The binder, a nanobody, covered a surface of strands and loops on a bacterial IclR-ED domain-containing protein. The strands offered a largely nonpolar patch of methionine and alanine side chains, bordered by a serine-rich turn and by the target's C-terminal stretch, where acidic and hydrophobic residues are interspersed.

Target sequence: MERRQRTSARPAKGRLNTAGPARIEGLHLPHIEAFLEEGEITLGLMSPVGYVAIAADSSNALAMLKRRFGESLPDLLLRLDAAIAYALKEGDFIDEITPP

Starting nanobody sequence: EVQLVESGGGVVQPGGSLRLSCAASGFSIRNFFLYWYRQAAGIERELIASINSRGKAKYVDSVKGRFTISRDNSENTMYLQMNSLRAEDTGLYYCAALNPESSGGLPVGFYWGQGTLVTVSS

Predicted starting complex, target first:
């Protein structure tokens, strides 16, 4: 059925009657989405190494990224998504804590 | 109780070798990222080597070719083989373990040993 539109209350940046919020347009994270079925993503400051994005489950650590200077969160998430795909394809992972 | 305990430090002459060990207890190192850091007097700790859960090692340039990190999950122990030691390698050597996910009951984050002293002197 259709969903209706006007609803009103909210400019809402939200919408959804069915009660869903707005999507982030242009941001597609298919490998993160699949990975979150059984794994964890960690984002945030981790002393002493800085702001990190980690993808791991109980059996595998697949990616550890450091946020670059000036990198937006969407770009960091896109890089993490690609890093998960890389790890699954190549059987190895990216660890950016130790510089090249 | 969760612990990391380093051993194998000592006094050696330049050009000599030492092997450091880091024994973990209270948790399994299997899924952890493992690191060696060192700290010279008056300086911040610096990362020198890492080894991931699949056994892939990385090194900073100052130790590349001279140091080898390894892990033995069955002994729950990490090692650092240090060859061709130089005076600038003198310092307190720490092992560190990063837990990348929380399902095993430990928070995500770093866990540290107390350090073992390496002195390279004539």
């Amino acid at each position: 059925m259709e969903r209706r539109q006007r609803t009103s209350a909210r400019p809402a940046k939200g919408r959804l009657n069915t009660a869903g919020p707005a999507r982030i347009e242009g941001l597609h994270l298919p490998h993160i989405e699949a990975f979150l079925e059984e794994g964890e993503i960690t984002l945030g400051l981790m002393s002493p190494v800085g702001y990190v994005a980690i993808a791991a489950d109980s059996s595998n650590a697949l990616a550890m990224l450091k946020r670059r200077f000036g990198e937006s969160l969407p770009d960091l998430l896109l890089r993490l998504d690609a890093a998960i795909a890389y790890a699954l394809k190549e059987g190895d992972f990216i660890d950016e804590i130790t510089p090249p | 109780e969760v612990q990391l305990v380093e051993s194998g430090g000592g006094v050696v002459q330049p050009g000599g070798s030492l092997r450091l060990s880091c024994a973990a207890s209270g948790f399994s190192i299997r899924n952890f990222f493992l690191y060696w850091y060192r700290q010279a007097a008056g300086i911040e700790r610096e990362l020198i080597a890492s080894i991931n859960s699949r056994g892939k090692a990385k090194y900073v340039d100052s130790v590349k070719g001279r140091f080898t990190i390894s892990r033995d999950n069955s002994e729950n122990t990490m090692y650092l083989q240090m060859n061709s030691l130089r005076a600038e390698d003198t310092g307190l050597y720490y092992c560190a373990a990063l837990n990348p996910e929380s399902s095993g009951g430990l928070p995500v984050g770093f866990y540290w040993g107390q350090g073992t002293l390496v002195t390279v002197s004539s």

Every structure and binding outcome described here was computed, and none was measured. Residues are numbered sequentially along each chain, without an antibody numbering scheme. Each trial mutated the best design so far, called the incumbent.

## Trial 1: F33R

F33R, in CDR1, was predicted to diminish binding greatly and was discarded. The binder's Phe33 had rested against target Ala61, Met64, Phe93 and Asp95, whereas the arginine variant could not be placed reliably on the target. Despite the nearby aspartate, this mostly nonpolar site was probably a poor place to bury a charge.

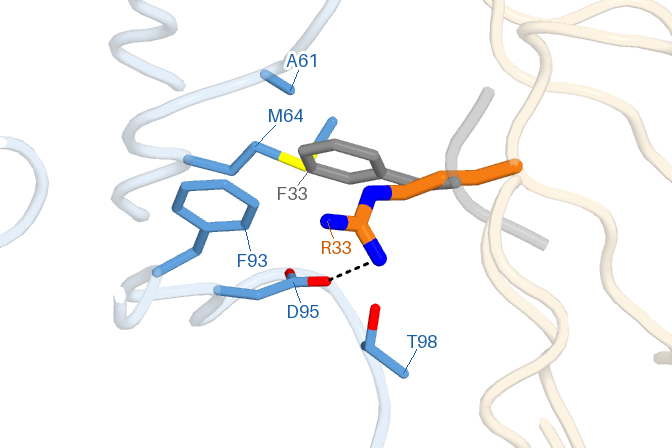
F33R is shown with the old side chain in gray, the new one in orange, and target Ala61, Met64, Phe93, Asp95 and Thr98 in blue. In every panel, a dashed line is a polar contact in that particular model; the description keeps to bonds found in a majority of the models.

## Trial 2: N52V+S102R

N52V+S102R came out far behind the incumbent in the prediction. In the nanobody, Asn52 of CDR2 had lain against target Phe93, and Ser102 of CDR3 had hydrogen-bonded to target Glu40 through both backbone and side chain. No dependable binding mode emerged for the variant. Arginine may have been too long to replace serine, but the two mutations could not be judged separately.

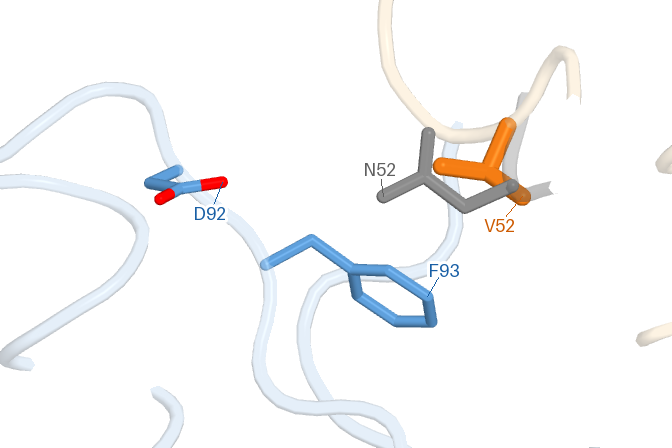
N52V is shown beside target Asp92 and Phe93.

## Trial 3: Y35F+Y59F

Y35F+Y59F was predicted to be harmless but no improvement, so the incumbent stayed. At CDR1 position 35, phenylalanine met target Ile97 as tyrosine had. At CDR2 position 59, only a glancing contact with target Thr98 and Pro99 was lost. Both rings survived the change, and their hydroxyl groups appeared dispensable in this design.

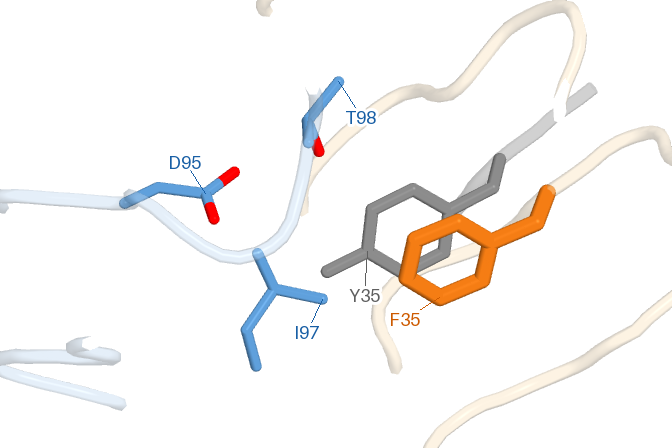
Y35F is shown with target Asp95, Ile97 and Thr98.

## Trial 4: S50H

With S50H, in CDR2, the nanobody was predicted to bind more weakly. Serine had hydrogen-bonded to target Thr98, whereas histidine merely leaned against it. Elsewhere, binder Asn31 lost its hydrogen bonds to the backbone of target Asp57 and Ala61, and binder Glu101 no longer packed against target Glu40. These distant losses suggested that the larger side chain had shifted the binder.

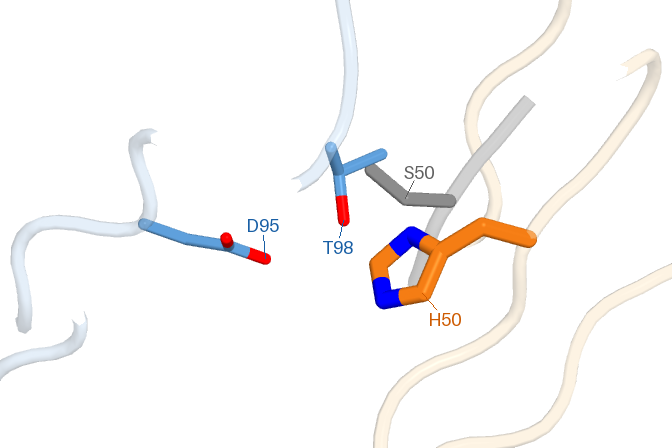
S50H is shown near target Asp95 and Thr98.

## Trial 5: F32Y+F33W

The CDR1 pair F32Y+F33W was predicted to boost binding, and this variant became the incumbent. Tryptophan retained the contacts of binder Phe33 with target Ala61, Met64, Phe93 and Asp95, and also reached Ile94. Position 32 had no persistent target contact before or after. Binder Asn31 gained contact with target Ser59, and binder Lys58 a hydrogen bond to the backbone of target Thr98. This trial alone could not assign the benefit to either mutation.

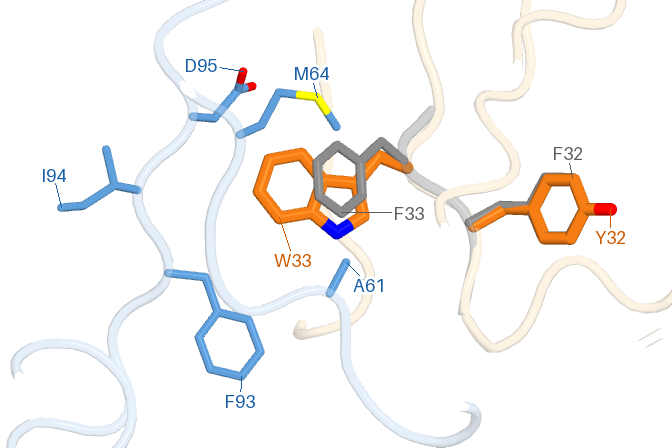
F32Y+F33W is shown with target Ala61, Met64, Phe93, Ile94 and Asp95.

## Trial 6: P100D

P100D made the nanobody much less likely to bind, by the model. The CDR3 proline had sat on target Ala56 and Ala61, and with aspartate no convincing complex was found. Alanine methyl groups offer a carboxylate no polar partner, and removing proline may also have loosened the loop.

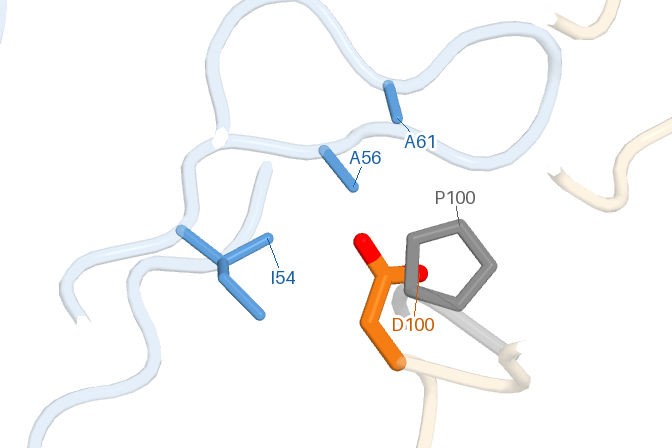
P100D is shown against target Ile54, Ala56 and Ala61.

## Trial 7: S50T

S50T was predicted to be very harmful. The incumbent's Ser50 had both touched and hydrogen-bonded to target Thr98, while threonine only grazed that residue and target Asp95. Binder Arg54 and Lys58 lost their hydrogen bonds to the target backbone at Gly91 and Thr98, respectively. As histidine had also forfeited the serine's bond, the position seemed to need a hydroxyl on a small, unbranched side chain.

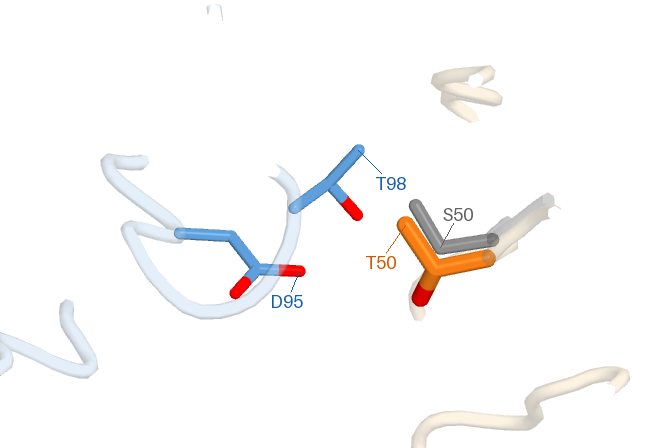
S50T is shown next to target Asp95 and Thr98.

## Trial 8: L98F

The CDR3 mutation L98F left the design far behind in the prediction. Leucine had packed against target Met46 and Met64, and phenylalanine kept both while adding target Ile54. The contacts therefore did not explain the loss, although a rigid ring might have fitted this space less comfortably than leucine.

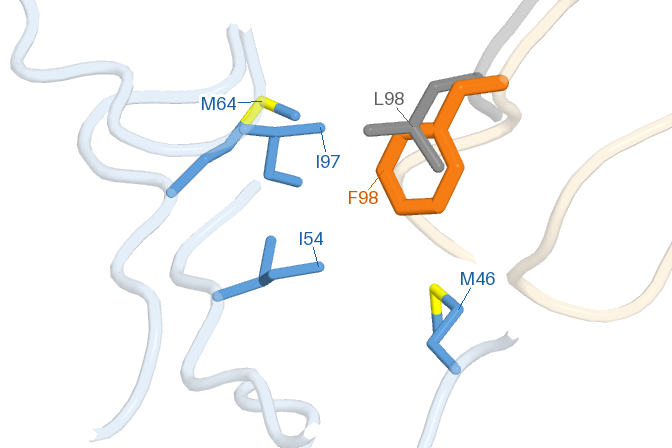
L98F is shown among target Met46, Ile54, Met64 and Ile97.

## Trial 9: S103L+G109A

For S103L+G109A, both in CDR3, much weaker binding was predicted. Binder Ser103 had only brushed target Glu40 and Ser58, and binder Gly109 target Met46, yet the variant had no well-defined position on the target. Such faint contacts explained little. A change in loop shape was one possibility, since glycine permits backbone angles that other residues disfavor.

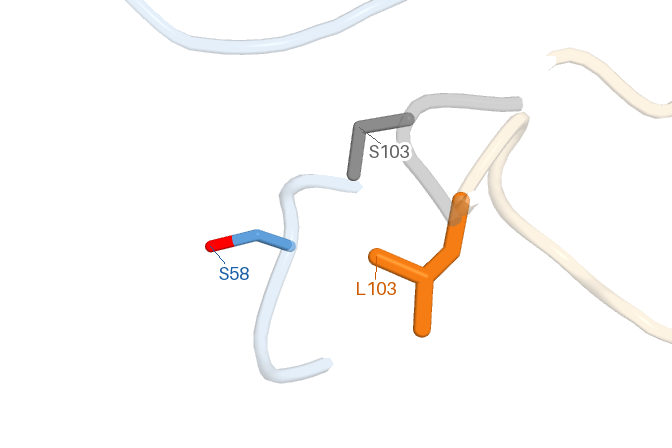
S103L is shown beside target Ser58.

## Trial 10: W33N

W33N was predicted to diminish binding. The tryptophan's broad contact with target Ala61, Met64, Phe93, Ile94 and Asp95 gave way to a hydrogen bond with Asp95. Binder Tyr35 and Leu47 also parted from target Ile97, and binder Asn31 lost its bond to the backbone of target Asn60. New hydrogen bonds, from binder Arg30 to target Ser59 and binder Ser53 to target Asn60, apparently did not make up for the lost hydrophobic packing.

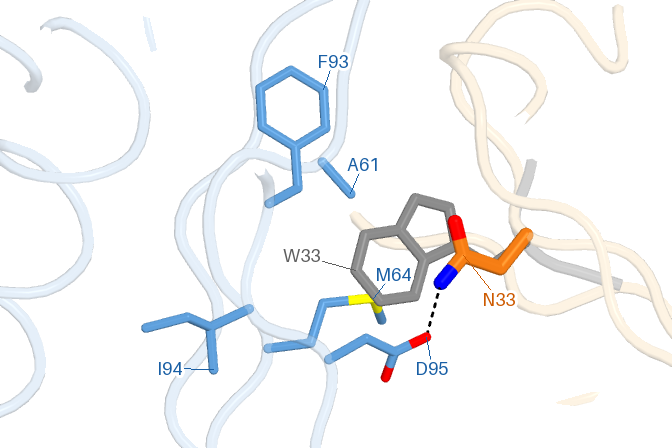
W33N is shown with target Ala61, Met64, Phe93, Ile94 and Asp95.

## Trial 11: S53L+E101R

By the model, S53L+E101R was far less likely to bind than the incumbent. In CDR2, Ser53 had scarcely reached target Ala61 and Phe93, whereas leucine pressed against target Asn60 and Ala61. In CDR3, arginine replaced the like-charge pairing of Glu101 and target Glu40 with a salt bridge, but gave up contact with target Ala56. Meanwhile, binder Asn31 lost its hydrogen bonds to the backbone of target Asp57 and Asn60, along with its contact with Ser59. Disturbing that turn may have outweighed the local gains.

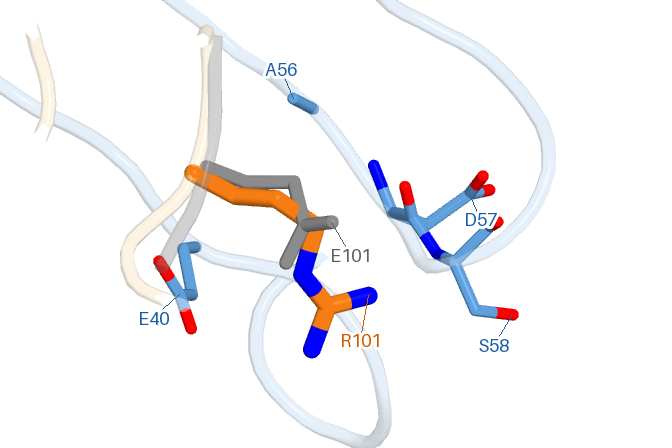
E101R is shown with target Glu40, Ala56, Asp57 and Ser58.

## Trial 12: P100N

P100N was predicted to be severely harmful. Proline had covered target Ala56 and Ala61, and the asparagine variant yielded no trustworthy arrangement of the two proteins. Because a neutral amide fared like aspartate, charge alone was an unlikely cause. The nonpolar surface of proline, its rigidity or both probably mattered.

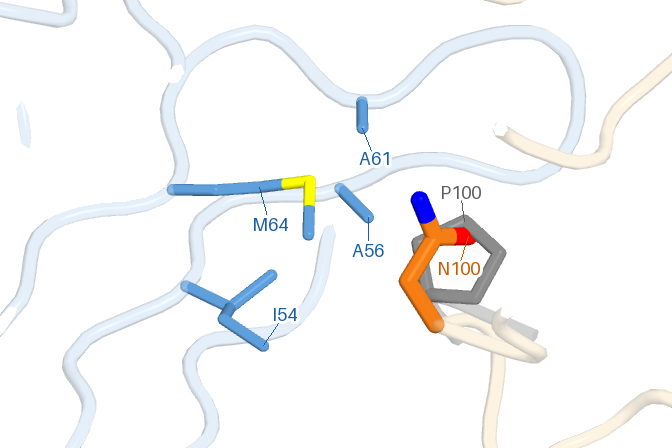
P100N is shown near target Ile54, Ala56, Ala61 and Met64.

## Trial 13: W33H+R54V

W33H+R54V was predicted to bind far more weakly. Of the tryptophan's target partners, histidine kept only Met64 and Phe93. Arg54 of CDR2 had bonded to the backbone of target Gly91 and lain against Phe93, while valine merely skimmed target Ser59. Binder Asn31 again lost contacts with target Asp57, Ser59 and Asn60. Both replacements were smaller, and either could have unsettled the interface.

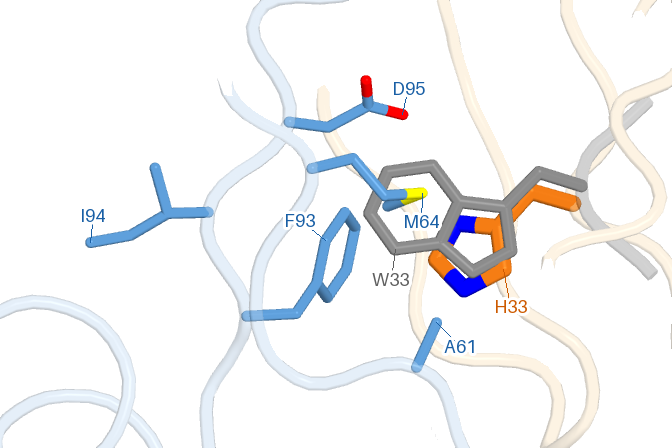
W33H is shown among target Ala61, Met64, Phe93, Ile94 and Asp95.

## Trial 14: W33F

W33F came out ahead in the prediction and was carried forward, with Tyr32 retained. Phenylalanine kept target Ala61, Met64 and Asp95 but gave up Phe93 and Ile94. Binder Tyr35 gained packing and a hydrogen bond with target Asp95, and binder Lys56 settled against target Asp92, although binder Ser50 lost its packing against target Thr98. The smaller ring may have let its neighbors seat better. Since this mutation restored the starting residue, the gain in trial 5 was attributable to F32Y.

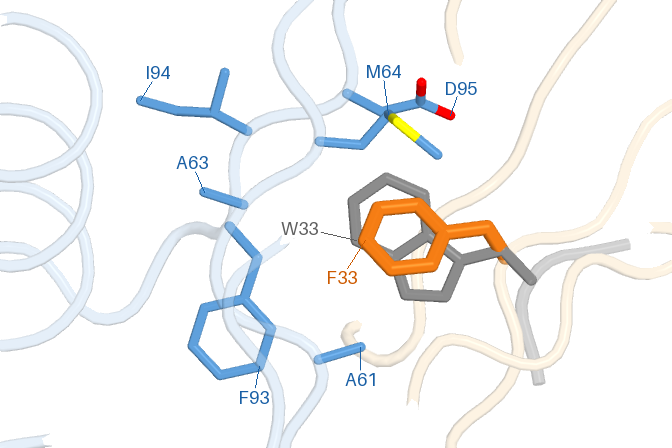
W33F is shown with target Ala61, Ala63, Met64, Phe93, Ile94 and Asp95.

## Trial 15: L98K+G109D

Relative to the new incumbent, L98K+G109D was predicted to diminish binding sharply. Binder Leu98 had nestled against target Met46 and Met64, with binder Gly109 just reaching Met46, and the variant could not be positioned with confidence. Placing charges beside these methionines was plausibly costly, though neither mutation was tested alone.

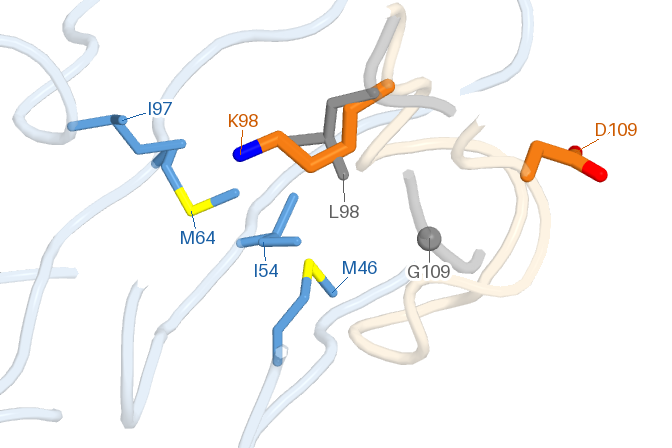
L98K+G109D is laid onto the earlier design's pose, beside target Met46, Ile54, Met64 and Ile97.

## Trial 16: N31S+E101R

N31S+E101R fell far behind in the prediction. Asn31 of CDR1 had hydrogen-bonded to the backbone of target Asp57, Asn60 and Ala61, whereas serine retained only contact with target Ser59. Binder Arg101 kept the glutamate's packing, formed a salt bridge with target Glu40 and bonded to the backbone of target Asp57. Binder Ser53 also gained a bond to target Asn60. As in trial 11, better charge pairing did not appear to offset the loss of the asparagine's bonds.

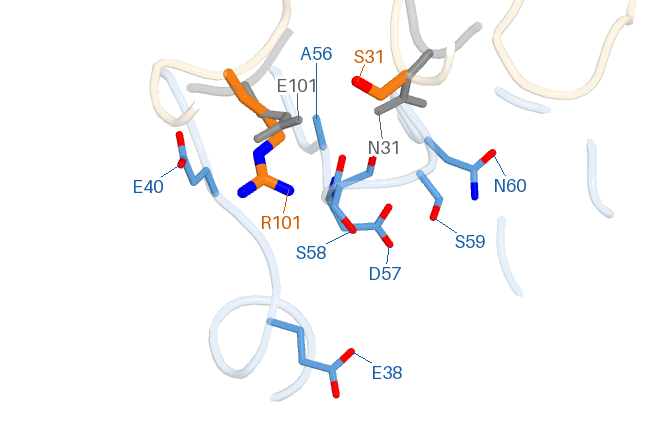
N31S+E101R is shown with target Glu38, Glu40 and Ala56 through Asn60.

## Trial 17: N31H+N52V

The pair N31H+N52V was predicted to be highly harmful. Histidine touched target Ser58 and Ser59 but reproduced none of the bonds from binder Asn31 to the target backbone. Valine, whose side chain cannot hydrogen-bond, lay against target Phe93, where binder Asn52 had bonded to the backbone. Binder Phe33 and Tyr35 also lost hold of target Asp95. Packing seemed a poor substitute for the amide bonds, although each mutation's share was unresolved.

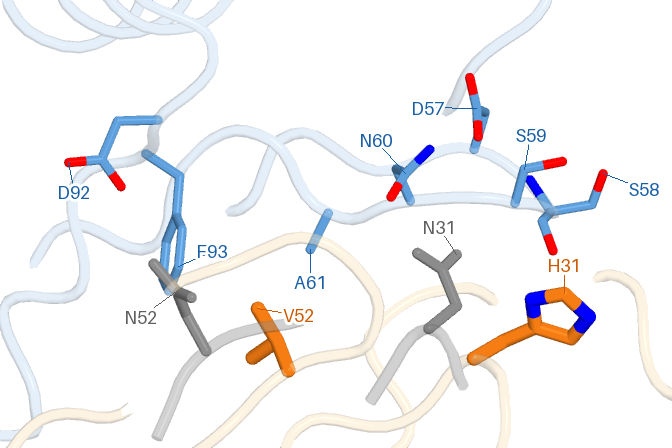
N31H+N52V is shown with target Asp57 through Ala61, Asp92 and Phe93.

## Trial 18: E101Y+G109V

E101Y+G109V made binding much less likely, by the model. Binder Glu101 had lain along target Glu40, Ala56, Asp57 and Ser58, and binder Gly109 had lightly touched target Met46. No reliable complex was obtained for the variant. The same was true whenever Gly109 was replaced, which suggested a need for glycine, but a second mutation was always present.

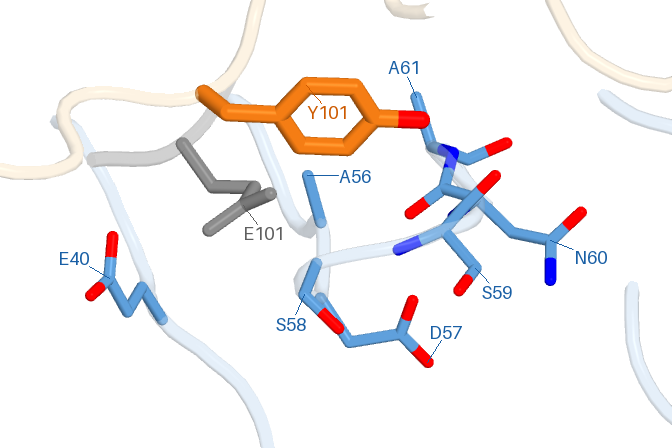
E101Y is shown with target Glu40 and Ala56 through Ala61.

## The final design

The best design overall came from trial 14 and was predicted to bind more tightly than the starting nanobody, with moderate confidence in its modelled interface.

Final nanobody sequence: EVQLVESGGGVVQPGGSLRLSCAASGFSIRNYFLYWYRQAAGIERELIASINSRGKAKYVDSVKGRFTISRDNSENTMYLQMNSLRAEDTGLYYCAALNPESSGGLPVGFYWGQGTLVTVSS

Its only net mutation was F32Y. Tyr32 made no lasting contact with the target, so direct contacts did not explain the benefit, which may have come from an effect on the shape of CDR1.

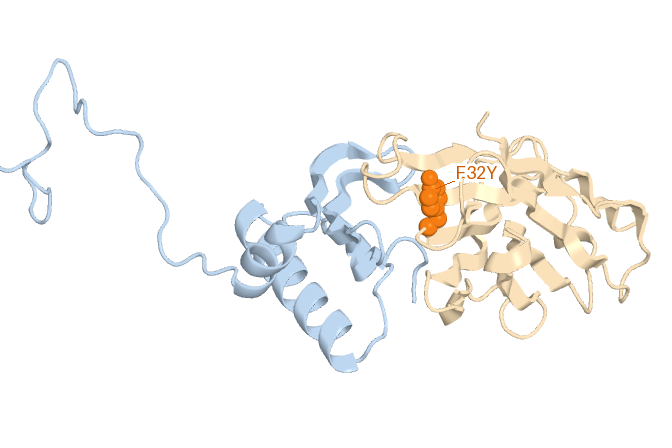
The final complex is shown with the target in pale blue, the binder in pale orange and the F32Y side chain as orange spheres.

## What the predictions favored

The predictions favored a closely fitted nonpolar center, with binder Phe33 on target Ala61 and Met64, Leu98 on target Met46 and Met64, and Pro100 on target Ala56 and Ala61. Extra bulk did not help: phenylalanine was preferred to tryptophan at position 33, and leucine to phenylalanine at 98. Binder Leu47, Val108, Phe110 and Trp112 extended this packing but were never varied.

Around that center, the favored designs used short polar side chains, with binder Asn31 bonding to the backbone of the target's Asp57 to Ala61 turn, Ser50 to target Thr98 and Ser102 to target Glu40. Binder Tyr35, Asn52, Lys56 and Lys58 held the target's C-terminal stretch, and tyrosine was preferred at binder position 32.

The predictions argued against charged or small polar residues in the center and against enlarging binder Ser50. With less certainty, because the evidence came from paired mutations, they also argued against replacing binder Gly109, or gaining a salt bridge to target Glu40 at the expense of the hydrogen bonds made by binder Asn31.